# Interface mutations in a minibinder for a YbaB/EbfC family protein

The starting design was an 80-residue helical minibinder, modelled with helices 1 and 4 against a YbaB/EbfC DNA-binding family protein from Micromonosporaceae.

Target sequence: MGELETTVEERLGTVTELRHALGALSVAASNADRSVTVRVDVNGRVAGLSLTPEAVERGHECLAEEIMHVMWAGQWQVTAQVERVVHDALSEDPELAGAIRRAYDVADPL

Starting design: MSKKKIFSRDLAFLLAIILFLSDKYKNKKFYKLAKILREKGYDEAKKYAKKEMEENKDNEEIAPAFKFMIKLLEQIKKEE

Backbone model:
Amino acid sequence: MGELETTVEERLGTVTELRHALGALSVAASNADRSVTVRVDVNGRVAGLSLTPEAVERGHECLAEEIMHVMWAGQWQVTAQVERVVHDALSEDPELAGAIRRAYDVADPL
Amino acid sequence: MSKKKIFSRDLAFLLAIILFLSDKYKNKKFYKLAKILREKGYDEAKKYAKKEMEENKDNEEIAPAFKFMIKLLEQIKKEE
């Protein structure tokens, strides 16, 4: 009887800490010379874009390609971070871990 | 899809857990909990979960699962 209530409180603590860790995730991705920097949040959304004058001077077509490349790199990095954080927090509950990871796999809202 | 959608990551997080519980315990009352949360919000979802916890108080798997959801809903709403 006491084990069931202890299990509820332990699981609640684990899930609460995971939610906070996931909510705090964002990454900054940059191209090689750091003339383009993109910040991506846990939802896969671009939360920031920073350009140097050098990035702009290279021309609009080159700049557009660099921005897209850095965006995709950032989104990939955030996805990898989510997988790592969920795996580490829920190593003993792989089915729940899988369910939560799938909730974060898609950048689109429901 | 509902005309009024909740797009928060907290909702996605909660729905993932509720639907996982529905499948784990083969209990469609968790599916109903998910529907109420999505359509009616935290307070109605918590009321429903409390009702189901009491109706299942002798079930050593289902009652704790609803208790867990009540506490989680309370914590996330409080931090909102």

On binder helix 1, F13, I17 and F20 covered a largely nonpolar target surface including V15, L96, I100 and Y104. On helix 4, F68 and L72 met target L12 and V15. Salt bridges joined binder K67 and K71 to target E5 and E9, respectively, and binder D10 and E79 to target R19.

All structures and binding outcomes here were computed by a model assessing the interface, not measured. Each design was built from, and compared with, the best so far, called the incumbent.

## The two contact helices

The first design combined K5->I, K24->H and F68->Y, and ranked lower. Binder position 5 made no lasting contact either way. H24 relieved a like-charge approach to target R11 and touched target V8, but Y68 lost target R11 and V15, keeping L12 and adding L4. The binder shifted, and its K71 lost the salt bridge to target E9. The tyrosine hydroxyl may have suited this nonpolar site poorly.

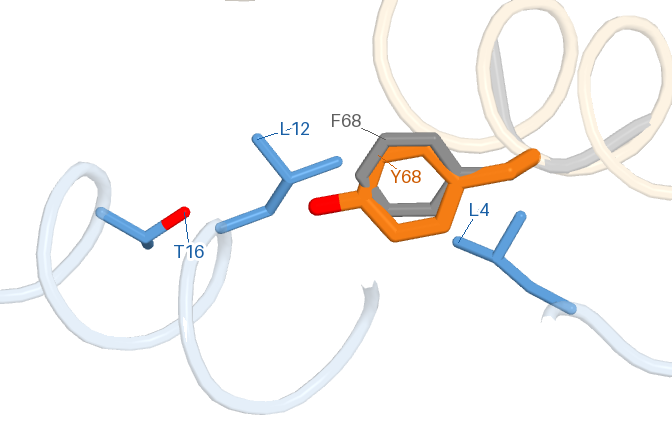
F68->Y near target L4, L12 and T16, with the old binder overlaid on the new pose, the old side chain gray, the new one orange and target residues blue. Dashes in these pictures mark polar contacts in a single prediction; the description keeps to bonds found in a majority of the models.

With M1->V, A12->P and F20->Y, predicted affinity rose. Binder position 1 stayed outside the interface, P12 grazed target N43 as well as A103, and Y20 kept the old ring's contacts with target E95 and L96. Binder F13 gained target L22, while R9 lost target Y104. These small differences did not clearly explain the gain. This design became the incumbent.

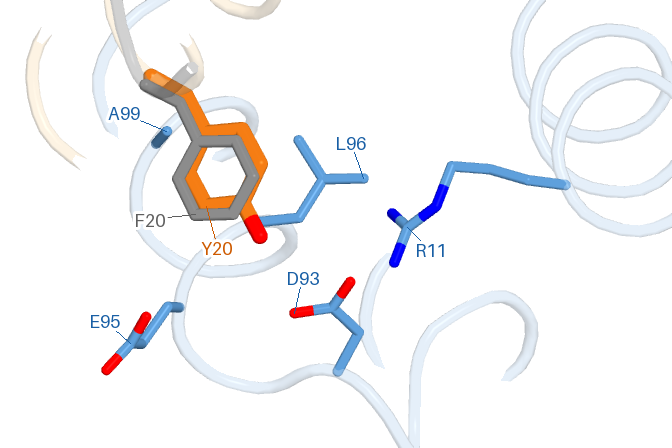
F20->Y with target R11, D93, E95, L96 and A99.

R9->S, I17->Y and K24->R together ranked far lower, and no reliable binding arrangement emerged. In the incumbent, binder R9 had rested against target G23, I17 had lightly met target V15, L96 and I100, and K24 had lain near target R11. Serine shortened the reach, tyrosine added bulk and arginine kept the like charge, but their effects could not be separated.

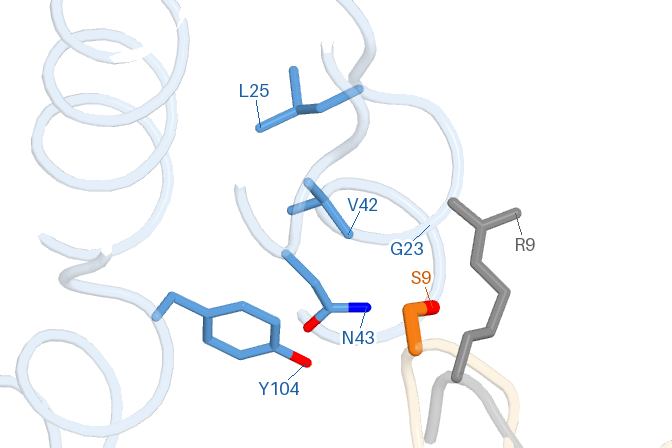
R9->S, overlaid on the earlier pose, with target G23, V42, N43 and Y104.

Pairing F68->V with I76->H was predicted to destabilize the complex severely, leaving its geometry uncertain. Binder F68 had spanned target R11, L12 and V15, a surface probably too broad for valine. Histidine may also have fitted poorly where I76 had leaned on target R19.

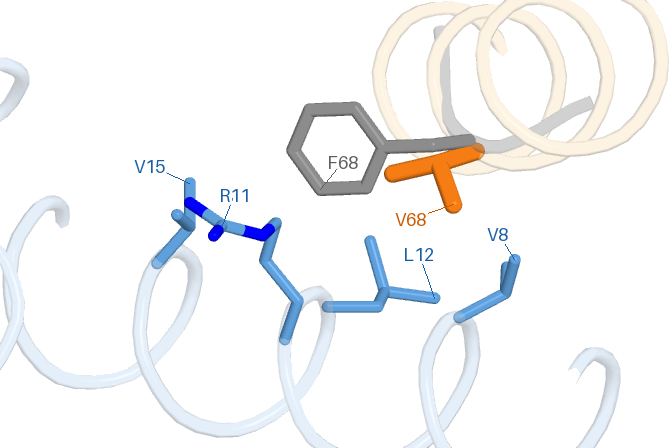
F68->V, overlaid on the earlier pose, with target V8, R11, L12 and V15.

P64->V with Q75->N left the ranking about unchanged. Binder V64 settled against target L4 and V8, where proline had only brushed V8, while the shorter N75 lost the hydrogen bond to target T16. The effects may have offset each other, or both may have been small.

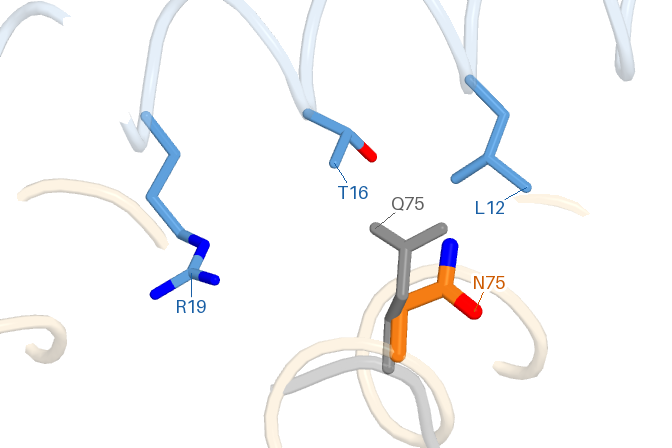
Q75->N with target L12, T16 and R19.

Predicted affinity fell sharply for R9->S, I17->E and L72->F, and the binder could not be placed with confidence. Besides shortening binder residue 9, this design put a charge where I17 had faced nonpolar target residues and enlarged the side chain against target L12 and V15. Burying a glutamate is generally costly, although any of these mutations could have contributed.

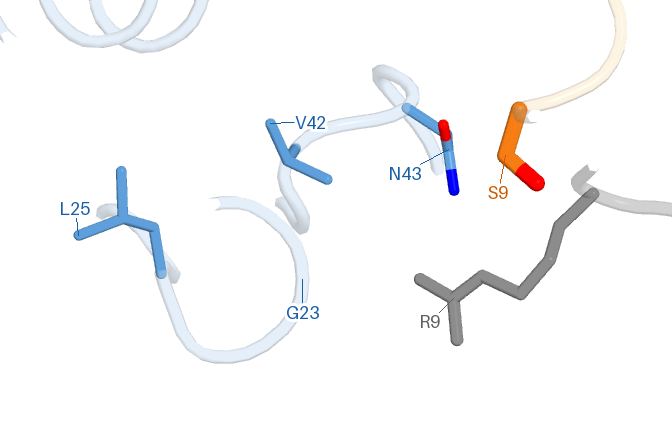
R9->S with target G23, L25, V42 and N43.

## The rim and the small side chains of helix 1

Y48->F and P64->A produced no clear change in rank. Binder position 48, on helix 3, stayed clear of the target. A64 skimmed target L4 and V8, much as proline had skimmed V8, suggesting a tolerant edge position.

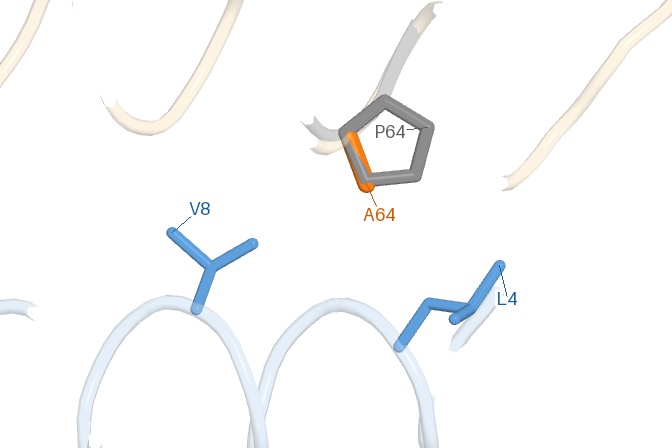
P64->A with target L4 and V8.

The design carrying P12->R, E60->Q and I76->M ranked level with the incumbent. Binder R12 replaced proline's light contacts with hydrogen bonds to target N43 and the A103 backbone. Q60 lost target L4, and M76 lay against target R19 as isoleucine had. The added hydrogen bonds brought no net benefit in this combination, so the incumbent stayed.

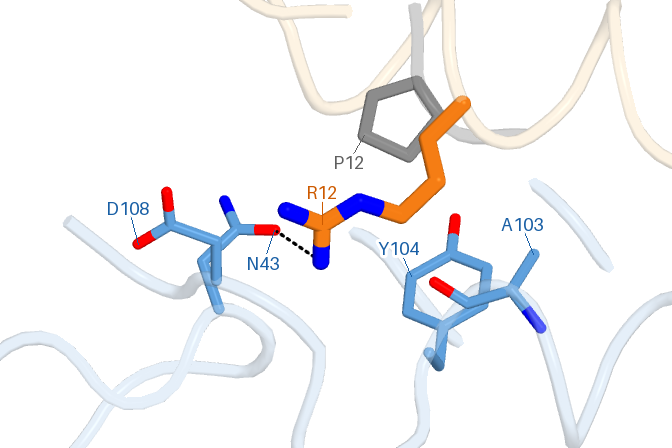
P12->R with target N43, A103, Y104 and D108.

A16->G with I76->T was predicted to stabilize the complex. Binder G16 gave up alanine's contact with target I100 and only grazed target A99 and A103. Its neighbours engaged more fully, P12 with target A103 and Y104 and I17 with target I100, so removing the methyl may have let helix 1 sit closer. Binder T76 kept its contact with target R19 and added a hydrogen bond to it, and K24 no longer approached target R11. Either mutation could have driven the gain, and both passed into the new incumbent.

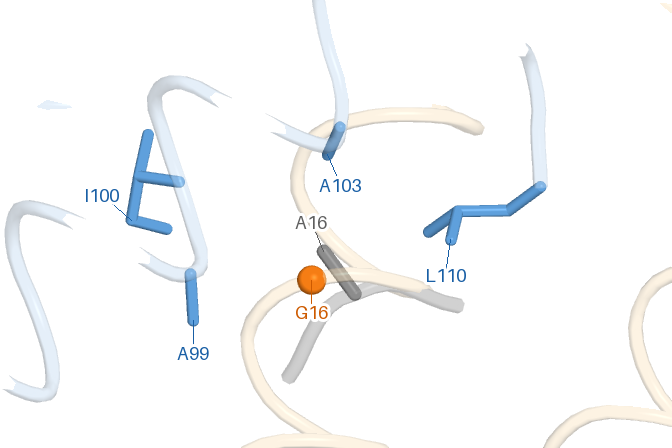
A16->G with target A99, I100, A103 and L110.

S8->D and I17->L ranked worse. Binder residue 8 remained at the fringe of target N43, but L17 only skimmed target V15 and I100, which isoleucine had contacted firmly, along with L96. Binder R9 also lost target G23. Isoleucine's branching may have fitted better, although the new charge could also have mattered.

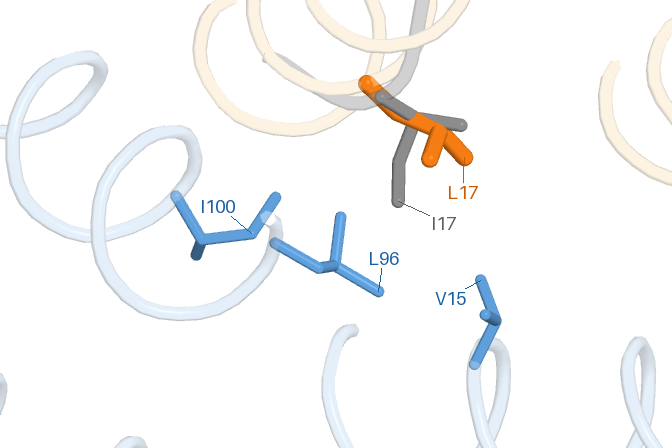
I17->L with target V15, L96 and I100.

## Helix 4 and the surface around target V15

Predicted affinity held steady with E60->K and P64->S. Before and after, binder residues 60 and 64 made only glancing contact with target L4 and V8, respectively. Binder R9 came near the like-charged target R19, without an evident penalty.

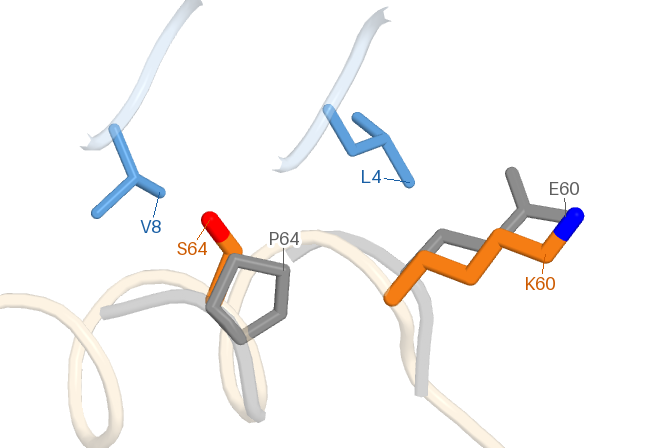
E60->K and P64->S with target L4 and V8.

Combining P64->S with L72->F lowered predicted affinity. Binder S64 now met target L4, and F72 extended beyond leucine's partners, target L12 and V15, to T16 and R19. Because S64 had been tolerated in the preceding design, the ring was the likelier cause. It touched more of the target but may have crowded the site.

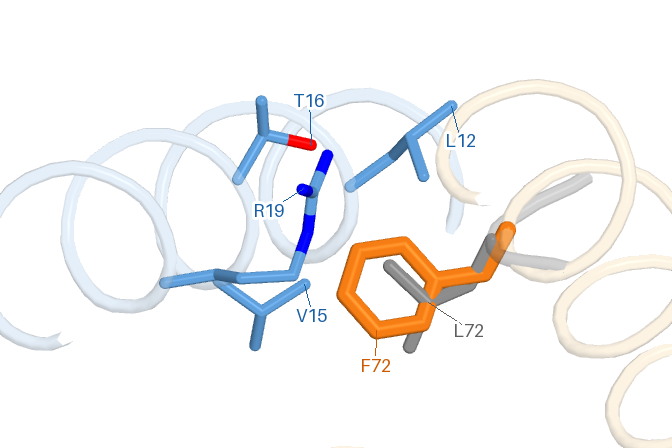
L72->F with target L12, V15, T16 and R19.

F13->Q with K67->N ranked far worse and yielded no dependable model of the complex. Binder F13 had been surrounded by target V15, L18, R19, L22, I100 and Y104, whereas K67 had only brushed target E5. A polar amide in that largely hydrophobic pocket was the more plausible liability.

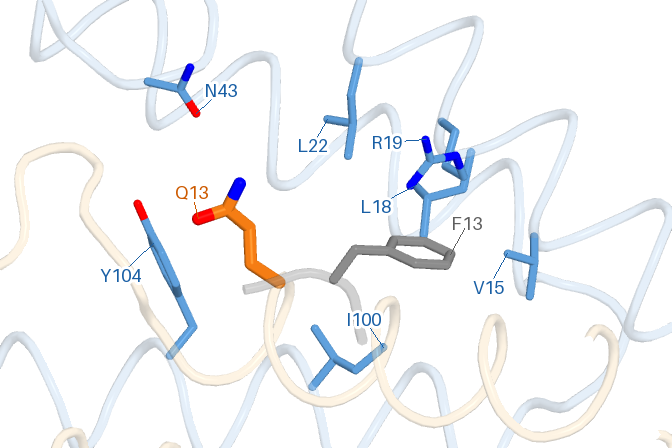
F13->Q with target V15, L18, R19, L22, I100 and Y104.

F68->Y and E79->T were predicted to destabilize the complex. Binder Y68 kept target V8, R11 and L12 but lost V15, as in the first design. T79 hydrogen-bonded to target R19, giving up glutamate's salt bridge there and its hydrogen bond to target H20. Both mutations thus removed contacts, and the incumbent was retained.

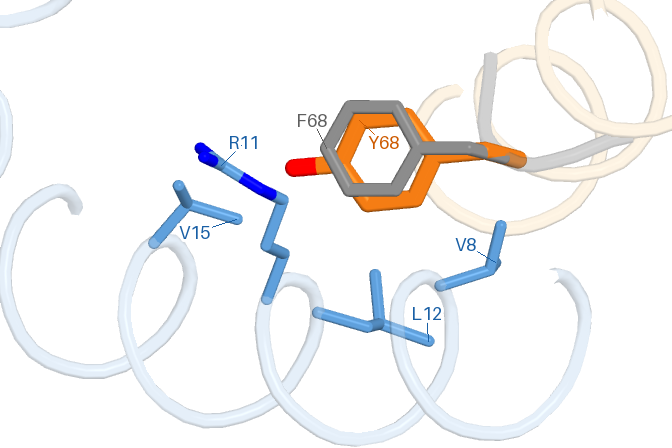
F68->Y with target V8, R11, L12 and V15.

## Helix 1, its leading loop and the target's tail

The combination R9->S, D10->Y and R38->M ranked much lower. Binder S9 lost arginine's contact with target G23 and its backbone hydrogen bond to target N43. Y10 lay against target R19 and G23 but could not keep aspartate's salt bridge to R19. On helix 2, M38 lost a faint contact with target L110. Every design containing S9 had fared very badly, which made it suspect, although it was never tested alone.

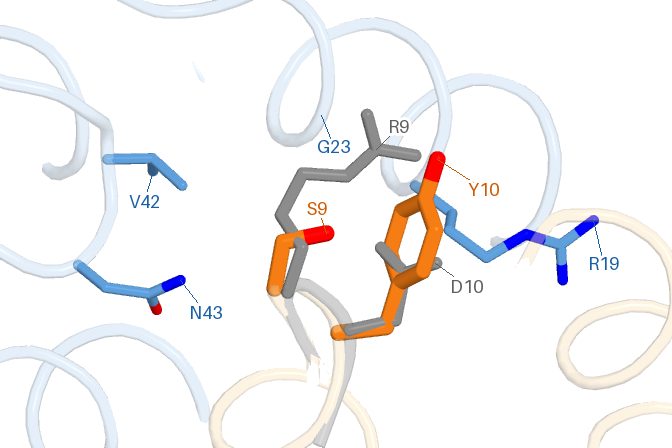
R9->S and D10->Y with target R19, G23, V42 and N43.

R9->K with F13->L raised predicted affinity. Binder K9 lost target G23 but preserved the backbone hydrogen bond to target N43. L13 kept target R19, I100 and Y104 while releasing V15, L18 and L22. Elsewhere, binder L19 gained target P109, D10 lost its salt bridge and F68 lost target V8. The contacts did not readily explain the improvement, though a smaller hydrophobic residue may have seated more easily. This design replaced the incumbent.

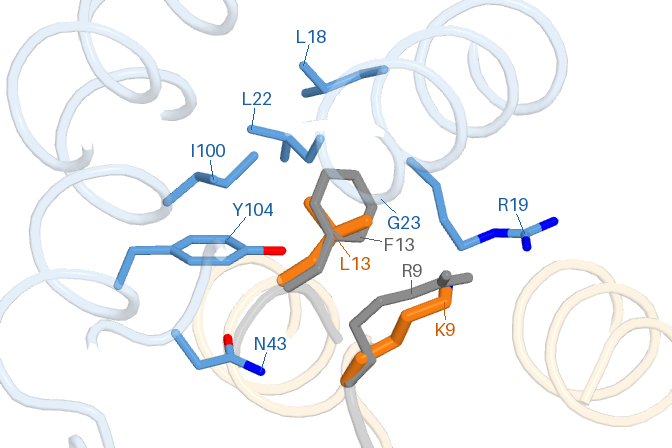
R9->K and F13->L with target R19, L22, G23, N43, I100 and Y104.

S8->D with L15->K ranked lower. Binder residue 8 again only grazed target N43, but K15 lost leucine's contact with target P109. Binder L19 also lost target P109 and L110, and Y31 lost L110. Lysine probably disrupted a hydrophobic resting place for the target's tail, although D8, present in both this and an earlier lower-ranked design, could not be excluded.

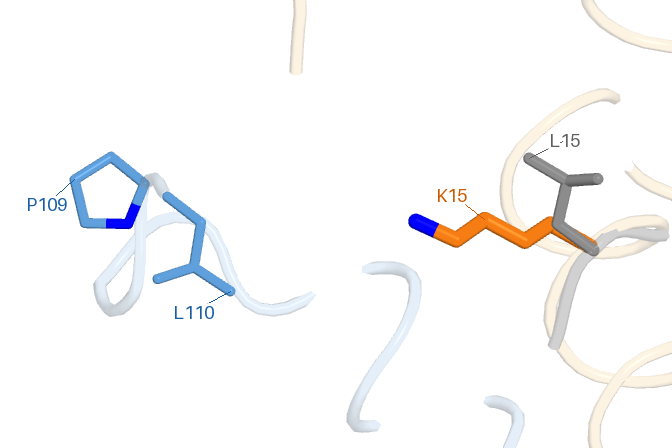
L15->K with target P109 and L110.

## What the target favors

The best design carried M1->V, R9->K, A12->P, F13->L, A16->G, F20->Y and I76->T. It ranked far higher than the starting design, and its interface was predicted with confidence.

Final design: VSKKKIFSKDLPLLLGIILYLSDKYKNKKFYKLAKILREKGYDEAKKYAKKEMEENKDNEEIAPAFKFMIKLLEQTKKEE

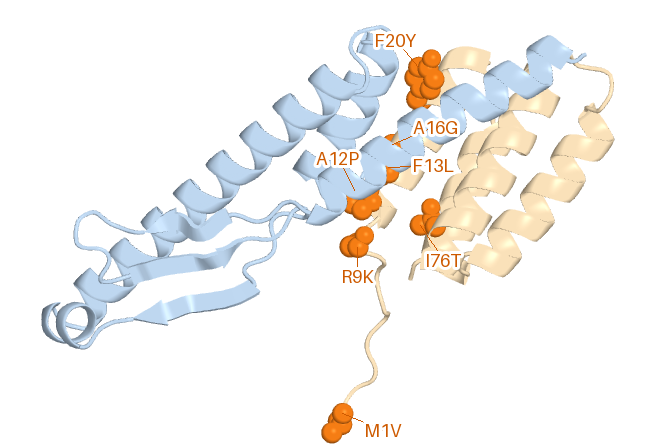
The final complex, with the target pale blue, the binder pale orange and side chains that differ from the start as orange spheres.

The predictions favored a closely fitted hydrophobic core. On binder helix 1, this meant leucine at 13 against target R19, I100 and Y104, isoleucine at 17 against target V15 and I100, and an aromatic at 20 over target E95 and L96, with compact P12 and G16 alongside. On helix 4, F68 and L72 covered target L12 and V15. Binder L15, L19, Y31 and A34 offered a nonpolar surface to the target's P109 and L110.

Around this core, the favored design had complementary polar groups. Binder T76 and E79 engaged target R19, E79 also bonded to target H20, K67 and K71 faced target E5 and E9, and R38 paired with target D108. A long basic residue at binder position 9 accompanied the backbone hydrogen bond to target N43. Binder positions 48, 60 and 64 tolerated the substitutions tried.

The predictions argued against polar or charged residues at binder positions 13, 15 and 17, serine at 9, tyrosine or valine at 68, and phenylalanine at 72. Because mutations were always combined, these preferences remained inferences, and additional contacts alone did not ensure higher predicted affinity.